The target, a tetratricopeptide repeat protein from Cyanophyceae: MSQQLPSITLQTSTAQMALSLLESGNYHQALQVFQQVADRDRTLDDSVNQAVCLLHLDQPEAALEICNQTLELSAAHPQAWLFKGVALYRLGQYDEAYACYAQAAAIADQQTPHPTQRPWARCWQALKTVTKRFSA

The starting binder, a nanobody (VHH): QVKLQQSGGGLVQPGGSLRLSCAASESVIENNIVGWYRQAPGNQRELVATITPDGRTRYADSVKGRFTISRDNAKNTVYLQMNNLEPGDTAVYYCNLIDFARLANPKYYWGQGTQVTVSS

The site is a largely helical surface of the target. The binder's CDR2 loop lies against target residues Y89, Y94, D95 and Y98, and CDR1 meets target Y101. CDR3 covers a mostly hydrophobic stretch that includes target L82, F83 and V86, while the framework rests near target A102, A105 and D109. Residues are numbered sequentially along each chain, without an antibody numbering scheme.

All structures and binding changes here are computed, and none is measured. Each variant is made from and compared with the working design, the best one so far, which is initially the starting nanobody.

The first variant, F100V in CDR3, is predicted to be tolerated, scoring about level with the working design. The phenylalanine lies against target V86, whereas the smaller valine meets target L82 in a shifted pose. One hydrophobic contact seems to substitute for another, and the edit is not kept.

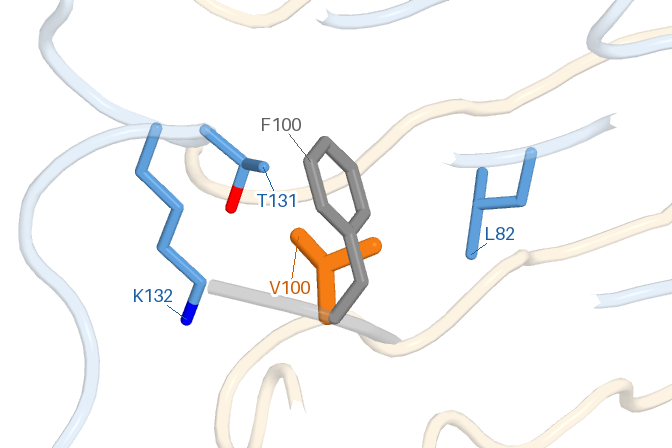
F100V is shown near target L82, with the old binder laid onto the new pose, the old side chain in gray, the new one in orange and target residues in blue. Only one of the repeated predictions is pictured each time, with dashes for its possible hydrogen bonds; the discussion ignores those that don't recur across predictions.

With D54Y and R56W together in CDR2, the nanobody is predicted to bind far more weakly. Binder D54 touches and hydrogen-bonds to target Y89, while binder R56 lies against target Y89 and Y94 and hydrogen-bonds to the latter. The variant cannot be placed reliably, so its contacts are unknown. Two bulky rings may crowd these tyrosines, but this variant cannot apportion the blame, and both edits are dropped.

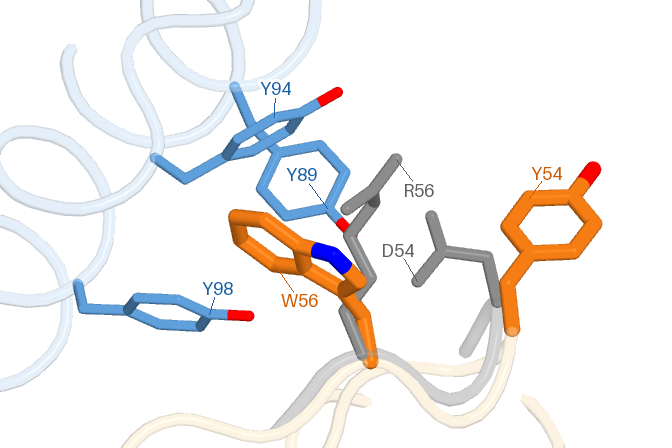
D54Y and R56W are laid onto the earlier pose beside target Y89, Y94 and Y98.

R58I, also in CDR2, is predicted to be severely damaging. The arginine forms a salt bridge with target D95 and rests against target Y98, and no dependable pose emerges for the isoleucine variant. A short, branched, uncharged side chain cannot pair with aspartate and may also cover the tyrosine poorly. The arginine stays.

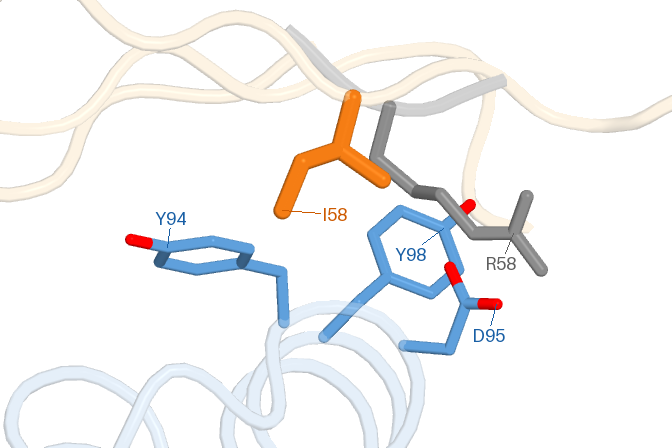
R58I is shown with target Y94, D95 and Y98.

Combining R56G with R58Y is predicted to be harmless, though no better than the working design. The pose shifts, and binder G56 gives up the hydrogen bond to target Y94 and only grazes target Y89. Binder Y58 loses the salt bridge but still lies against target Y98. The salt bridge is thus dispensable in this pairing, which suggests that covering Y98 matters, something a long or aromatic side chain may do better than isoleucine. The glycine may also contribute. The pair is not carried forward.

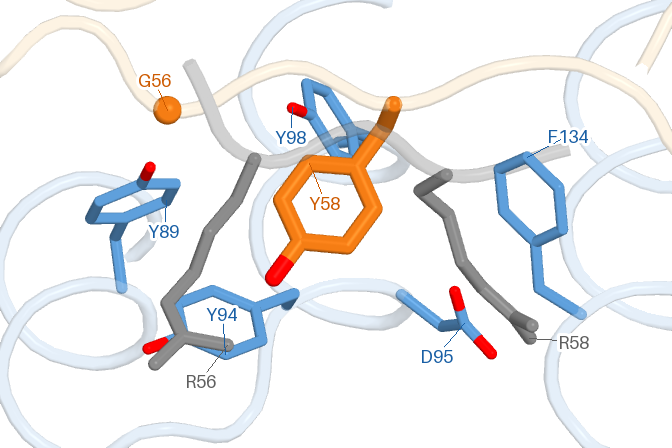
R56G and R58Y appear among target Y89, Y94, D95, Y98 and F134.

The CDR3 edit I98F scores far below the working design. The isoleucine contacts both target L82 and Y101, while the phenylalanine variant has no trustworthy placement. Both side chains are hydrophobic, so the likely difficulty is shape, with a rigid ring too large for the space. The edit is discarded.

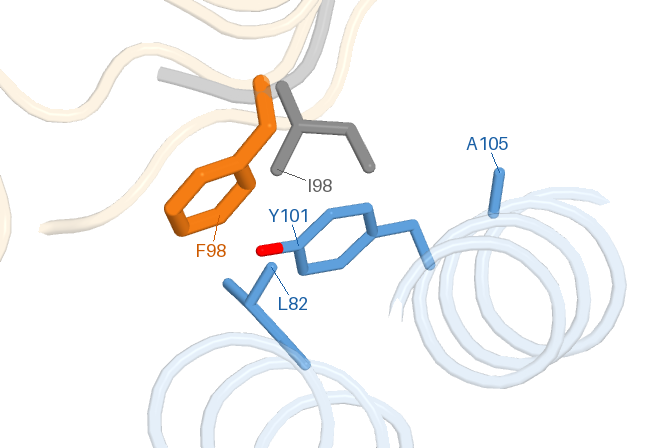
I98F is laid onto the earlier pose next to target L82, Y101 and A105.

Pairing D54G in CDR2 with P106F in CDR3 is predicted to be very harmful. Glycine removes the side chain that hydrogen-bonds to target Y89, and phenylalanine replaces a proline nestled against target Q79, L82 and F83. The new complex is too uncertain to interpret. Gaining a glycine and losing a proline could each loosen a loop, but their effects cannot be separated, and neither edit is kept.

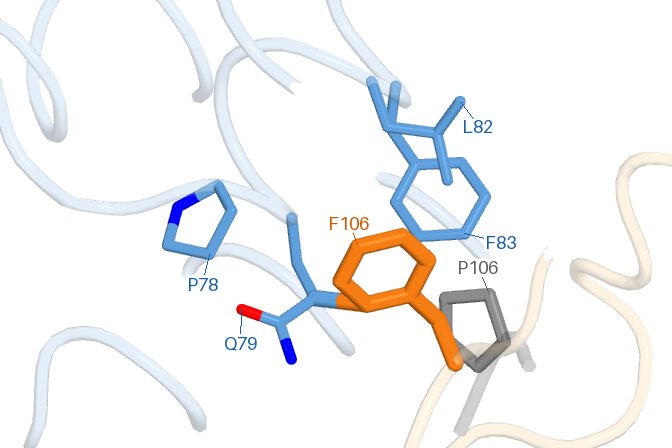
P106F is shown with target P78, Q79, L82 and F83.

A variant carrying only D54F is predicted to bind much more weakly. Phenylalanine cannot reproduce the aspartate's hydrogen bond to target Y89, and no convincing pose is found. All three variants that replace binder D54 fare badly, consistent with a need for a small hydrogen-bond acceptor, although only this one isolates the position. The aspartate remains.

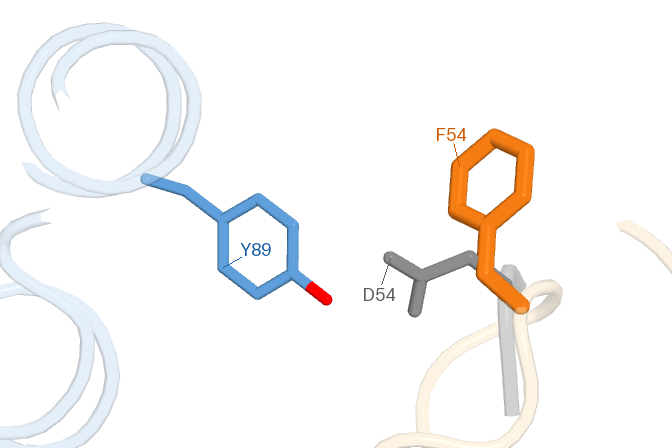
D54F is laid onto the earlier pose beside target Y89.

R56S on its own scores far below the working design and is set aside. Serine is probably too short to keep the arginine's contacts with target Y89 and Y94, though its own position is unresolved. Lost contacts cannot be the whole explanation, because glycine is tolerated here alongside R58Y. Glycine's backbone freedom or the accompanying edit may make the difference.

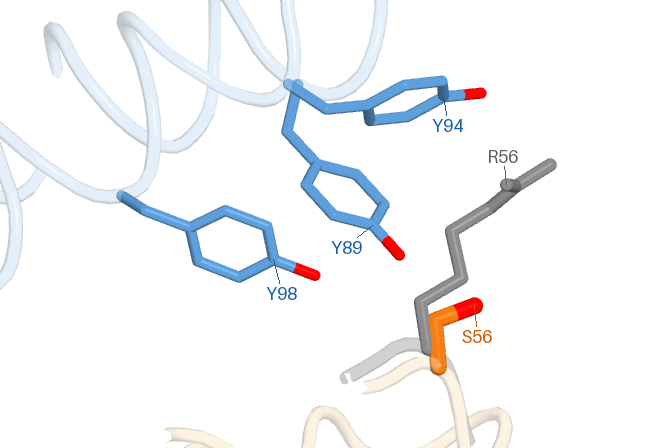
R56S is laid onto the earlier pose near target Y89, Y94 and Y98.

With L103W in CDR3, the nanobody is predicted to bind far more tightly. The leucine only brushes target F83, whereas the tryptophan lies against target V52, L55, H56 and F83. The pose shifts, at the cost of two contacts: binder F100 with target V86, and binder A104 with target L22. The broad indole ring appears to more than repay these losses by covering a mostly nonpolar patch that leucine leaves open. This variant becomes the working design.

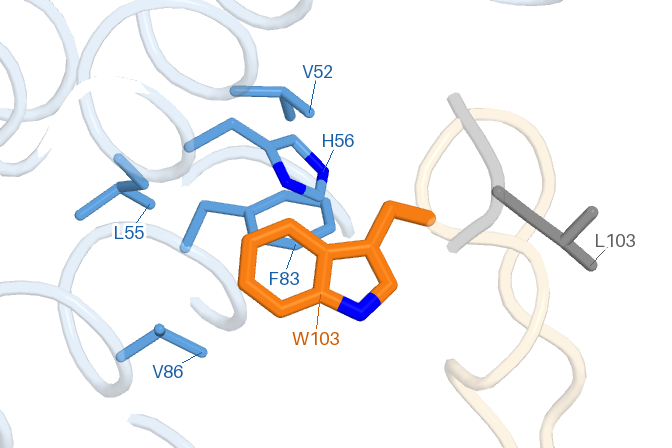
L103W is shown with target V52, L55, H56, F83 and V86.

At the neighbouring binder position, A104S is predicted to be advantageous. The alanine makes only glancing contact with target E23 and N49, while the serine hydrogen-bonds to E23. Adding a hydroxyl plausibly gives that carboxylate a partner while demanding little extra room. The edit joins L103W in the working design.

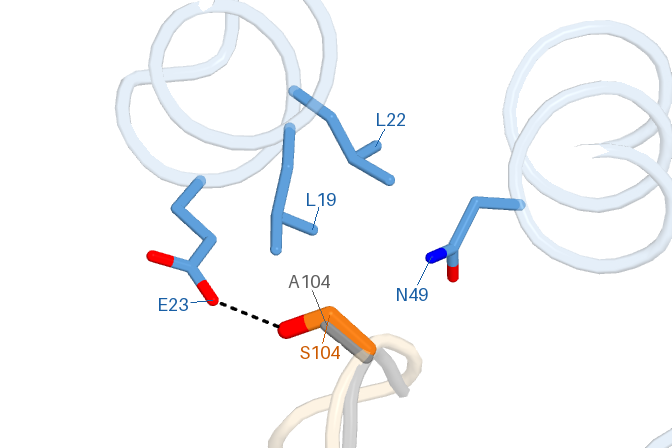
A104S appears beside target L19, L22, E23 and N49.

The variant combining R56G in CDR2 with F100M in CDR3 scores above the working design. Beforehand, binder R56 touches target Y89, Y94 and Y98 and hydrogen-bonds to the first two. Glycine trades these contacts for a backbone hydrogen bond to Y98. Meanwhile, binder F100 only skims target L82, F83 and V86, but methionine settles against L82 and F83, perhaps because its flexible chain adapts better than a ring. Either edit or both could supply the gain, and both are carried forward.

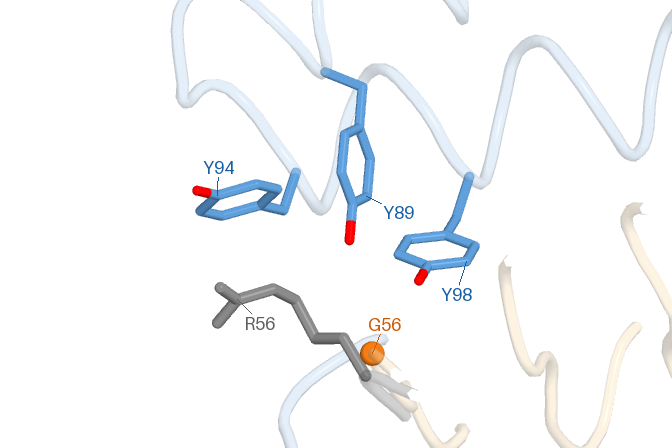
R56G is shown with target Y89, Y94 and Y98.

T50R in CDR2 is predicted to be highly damaging. The threonine sits against target Y98, and the arginine variant yields no reliable arrangement of the two proteins. A long, charged side chain probably does not fit where a compact one meets the ring, so threonine is retained.

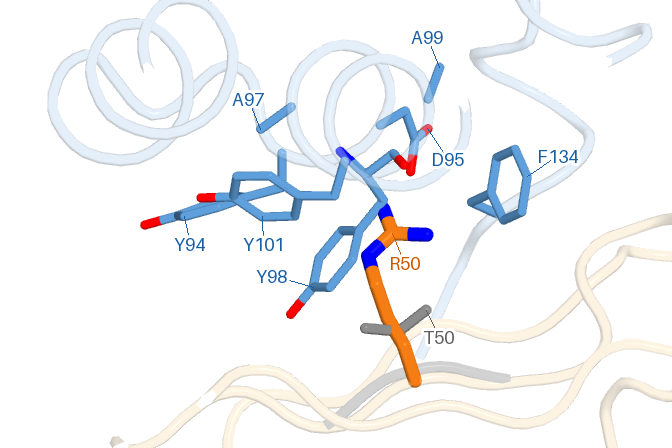
T50R is laid onto the earlier pose among target residues including Y94, D95, Y98 and Y101.

In CDR3, Y108F is predicted to be tolerated, with essentially no change in binding. The tyrosine rests on target A104 and A108, and phenylalanine keeps both while also reaching target P78 and A105. The ring seems to do the work on this alanine-rich surface, with little need for the hydroxyl. The added contacts bring no evident benefit, and the working design keeps its tyrosine.

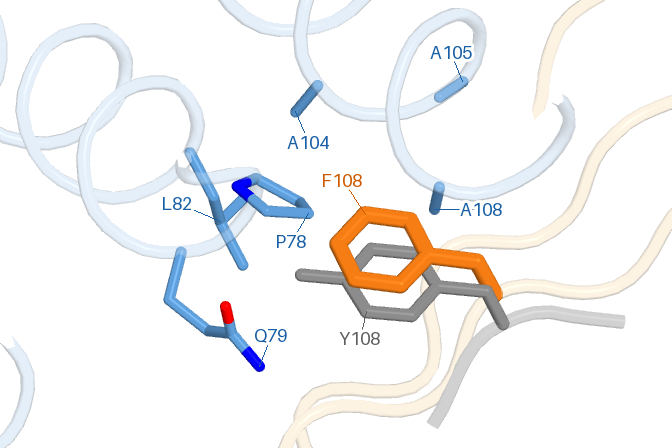
Y108F is shown near target P78, A104, A105 and A108.

The CDR2 variant T52K is predicted to bind far more weakly. In the working design, the threonine touches and hydrogen-bonds to both target Y89 and Y98. Where the lysine would sit is uncertain, but it likely overshoots the spot occupied by the short, polar threonine and brings a charge into a close-fitting region. The edit is not adopted.

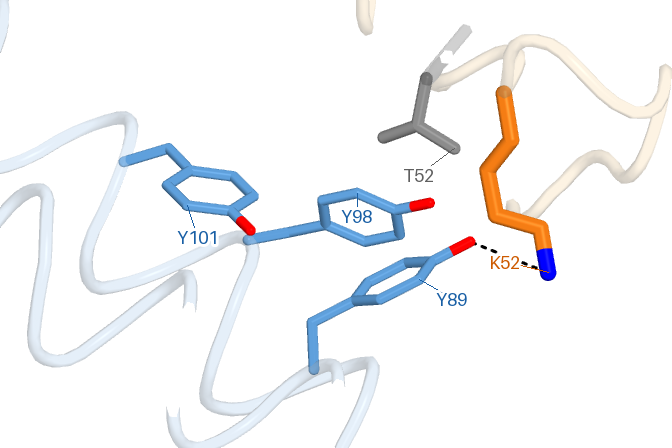
T52K is laid onto the earlier pose beside target Y89, Y98 and Y101.

I33Q in CDR1 is predicted to be strongly harmful. The isoleucine lies against target Y101, and the glutamine variant cannot be positioned with confidence. A polar amide is presumably a poor substitute for a branched hydrocarbon against this ring, and the isoleucine stays.

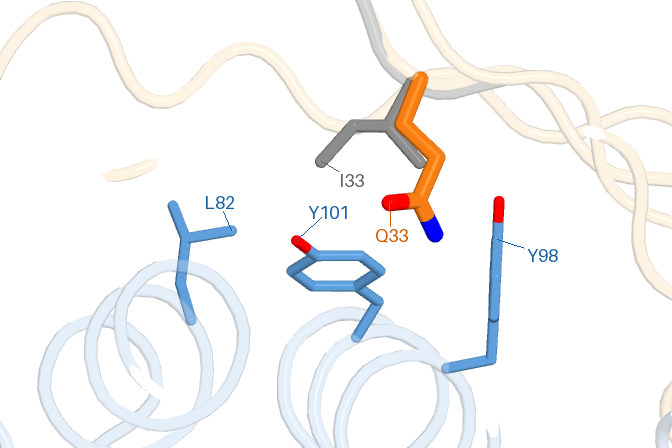
I33Q is laid onto the earlier pose near target L82, Y98 and Y101.

The best design overall carries R56G, F100M, L103W and A104S. It is predicted to bind far more tightly than the starting nanobody, and its interface is modelled with confidence.

Its sequence is: QVKLQQSGGGLVQPGGSLRLSCAASESVIENNIVGWYRQAPGNQRELVATITPDGGTRYADSVKGRFTISRDNAKNTVYLQMNNLEPGDTAVYYCNLIDMARWSNPKYYWGQGTQVTVSS

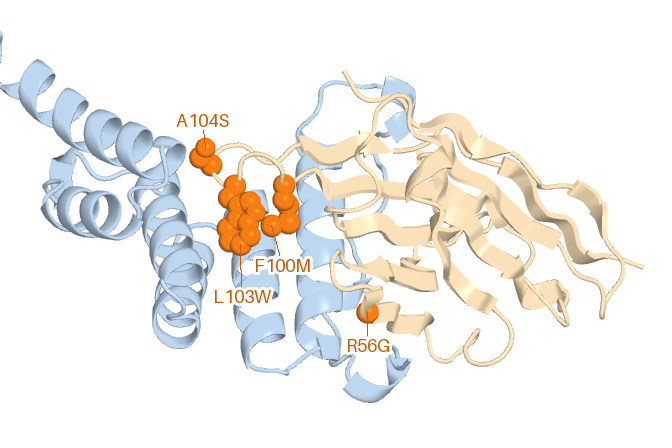
The whole final complex is shown with the target in pale blue, the binder in pale orange and the side chains that differ from the start as orange spheres.

Against this target, the predictions favor a CDR3 that covers the hydrophobic helical surface and pairs with its polar edge. The clearest gain comes from tryptophan at binder position 103, which in the final design meets target V52, L55, H56, F83 and V86. A small hydrogen-bond donor at binder position 104 suits target E23, which also forms a salt bridge with binder R102. Binder I98, M100 and P106 supply nonpolar contacts around target L82, with some latitude at position 100, and either tyrosine or phenylalanine serves at binder position 108.

Around the target's tyrosines, the predictions favor a close fit: hydrophobic binder I33 against target Y101, compact binder T50 against target Y98, and short hydrogen-bonding side chains at binder positions 52 and 54 for target Y89. Binder position 58 appears to need a side chain that covers target Y98, with arginine also pairing with target D95. Binder position 56 accepts arginine or, in the combinations tried, glycine, but not serine. The changes to avoid are aromatic rings at binder positions 54 and 98, long cationic side chains at 50 and 52, isoleucine at 58, and a polar replacement such as glutamine at 33.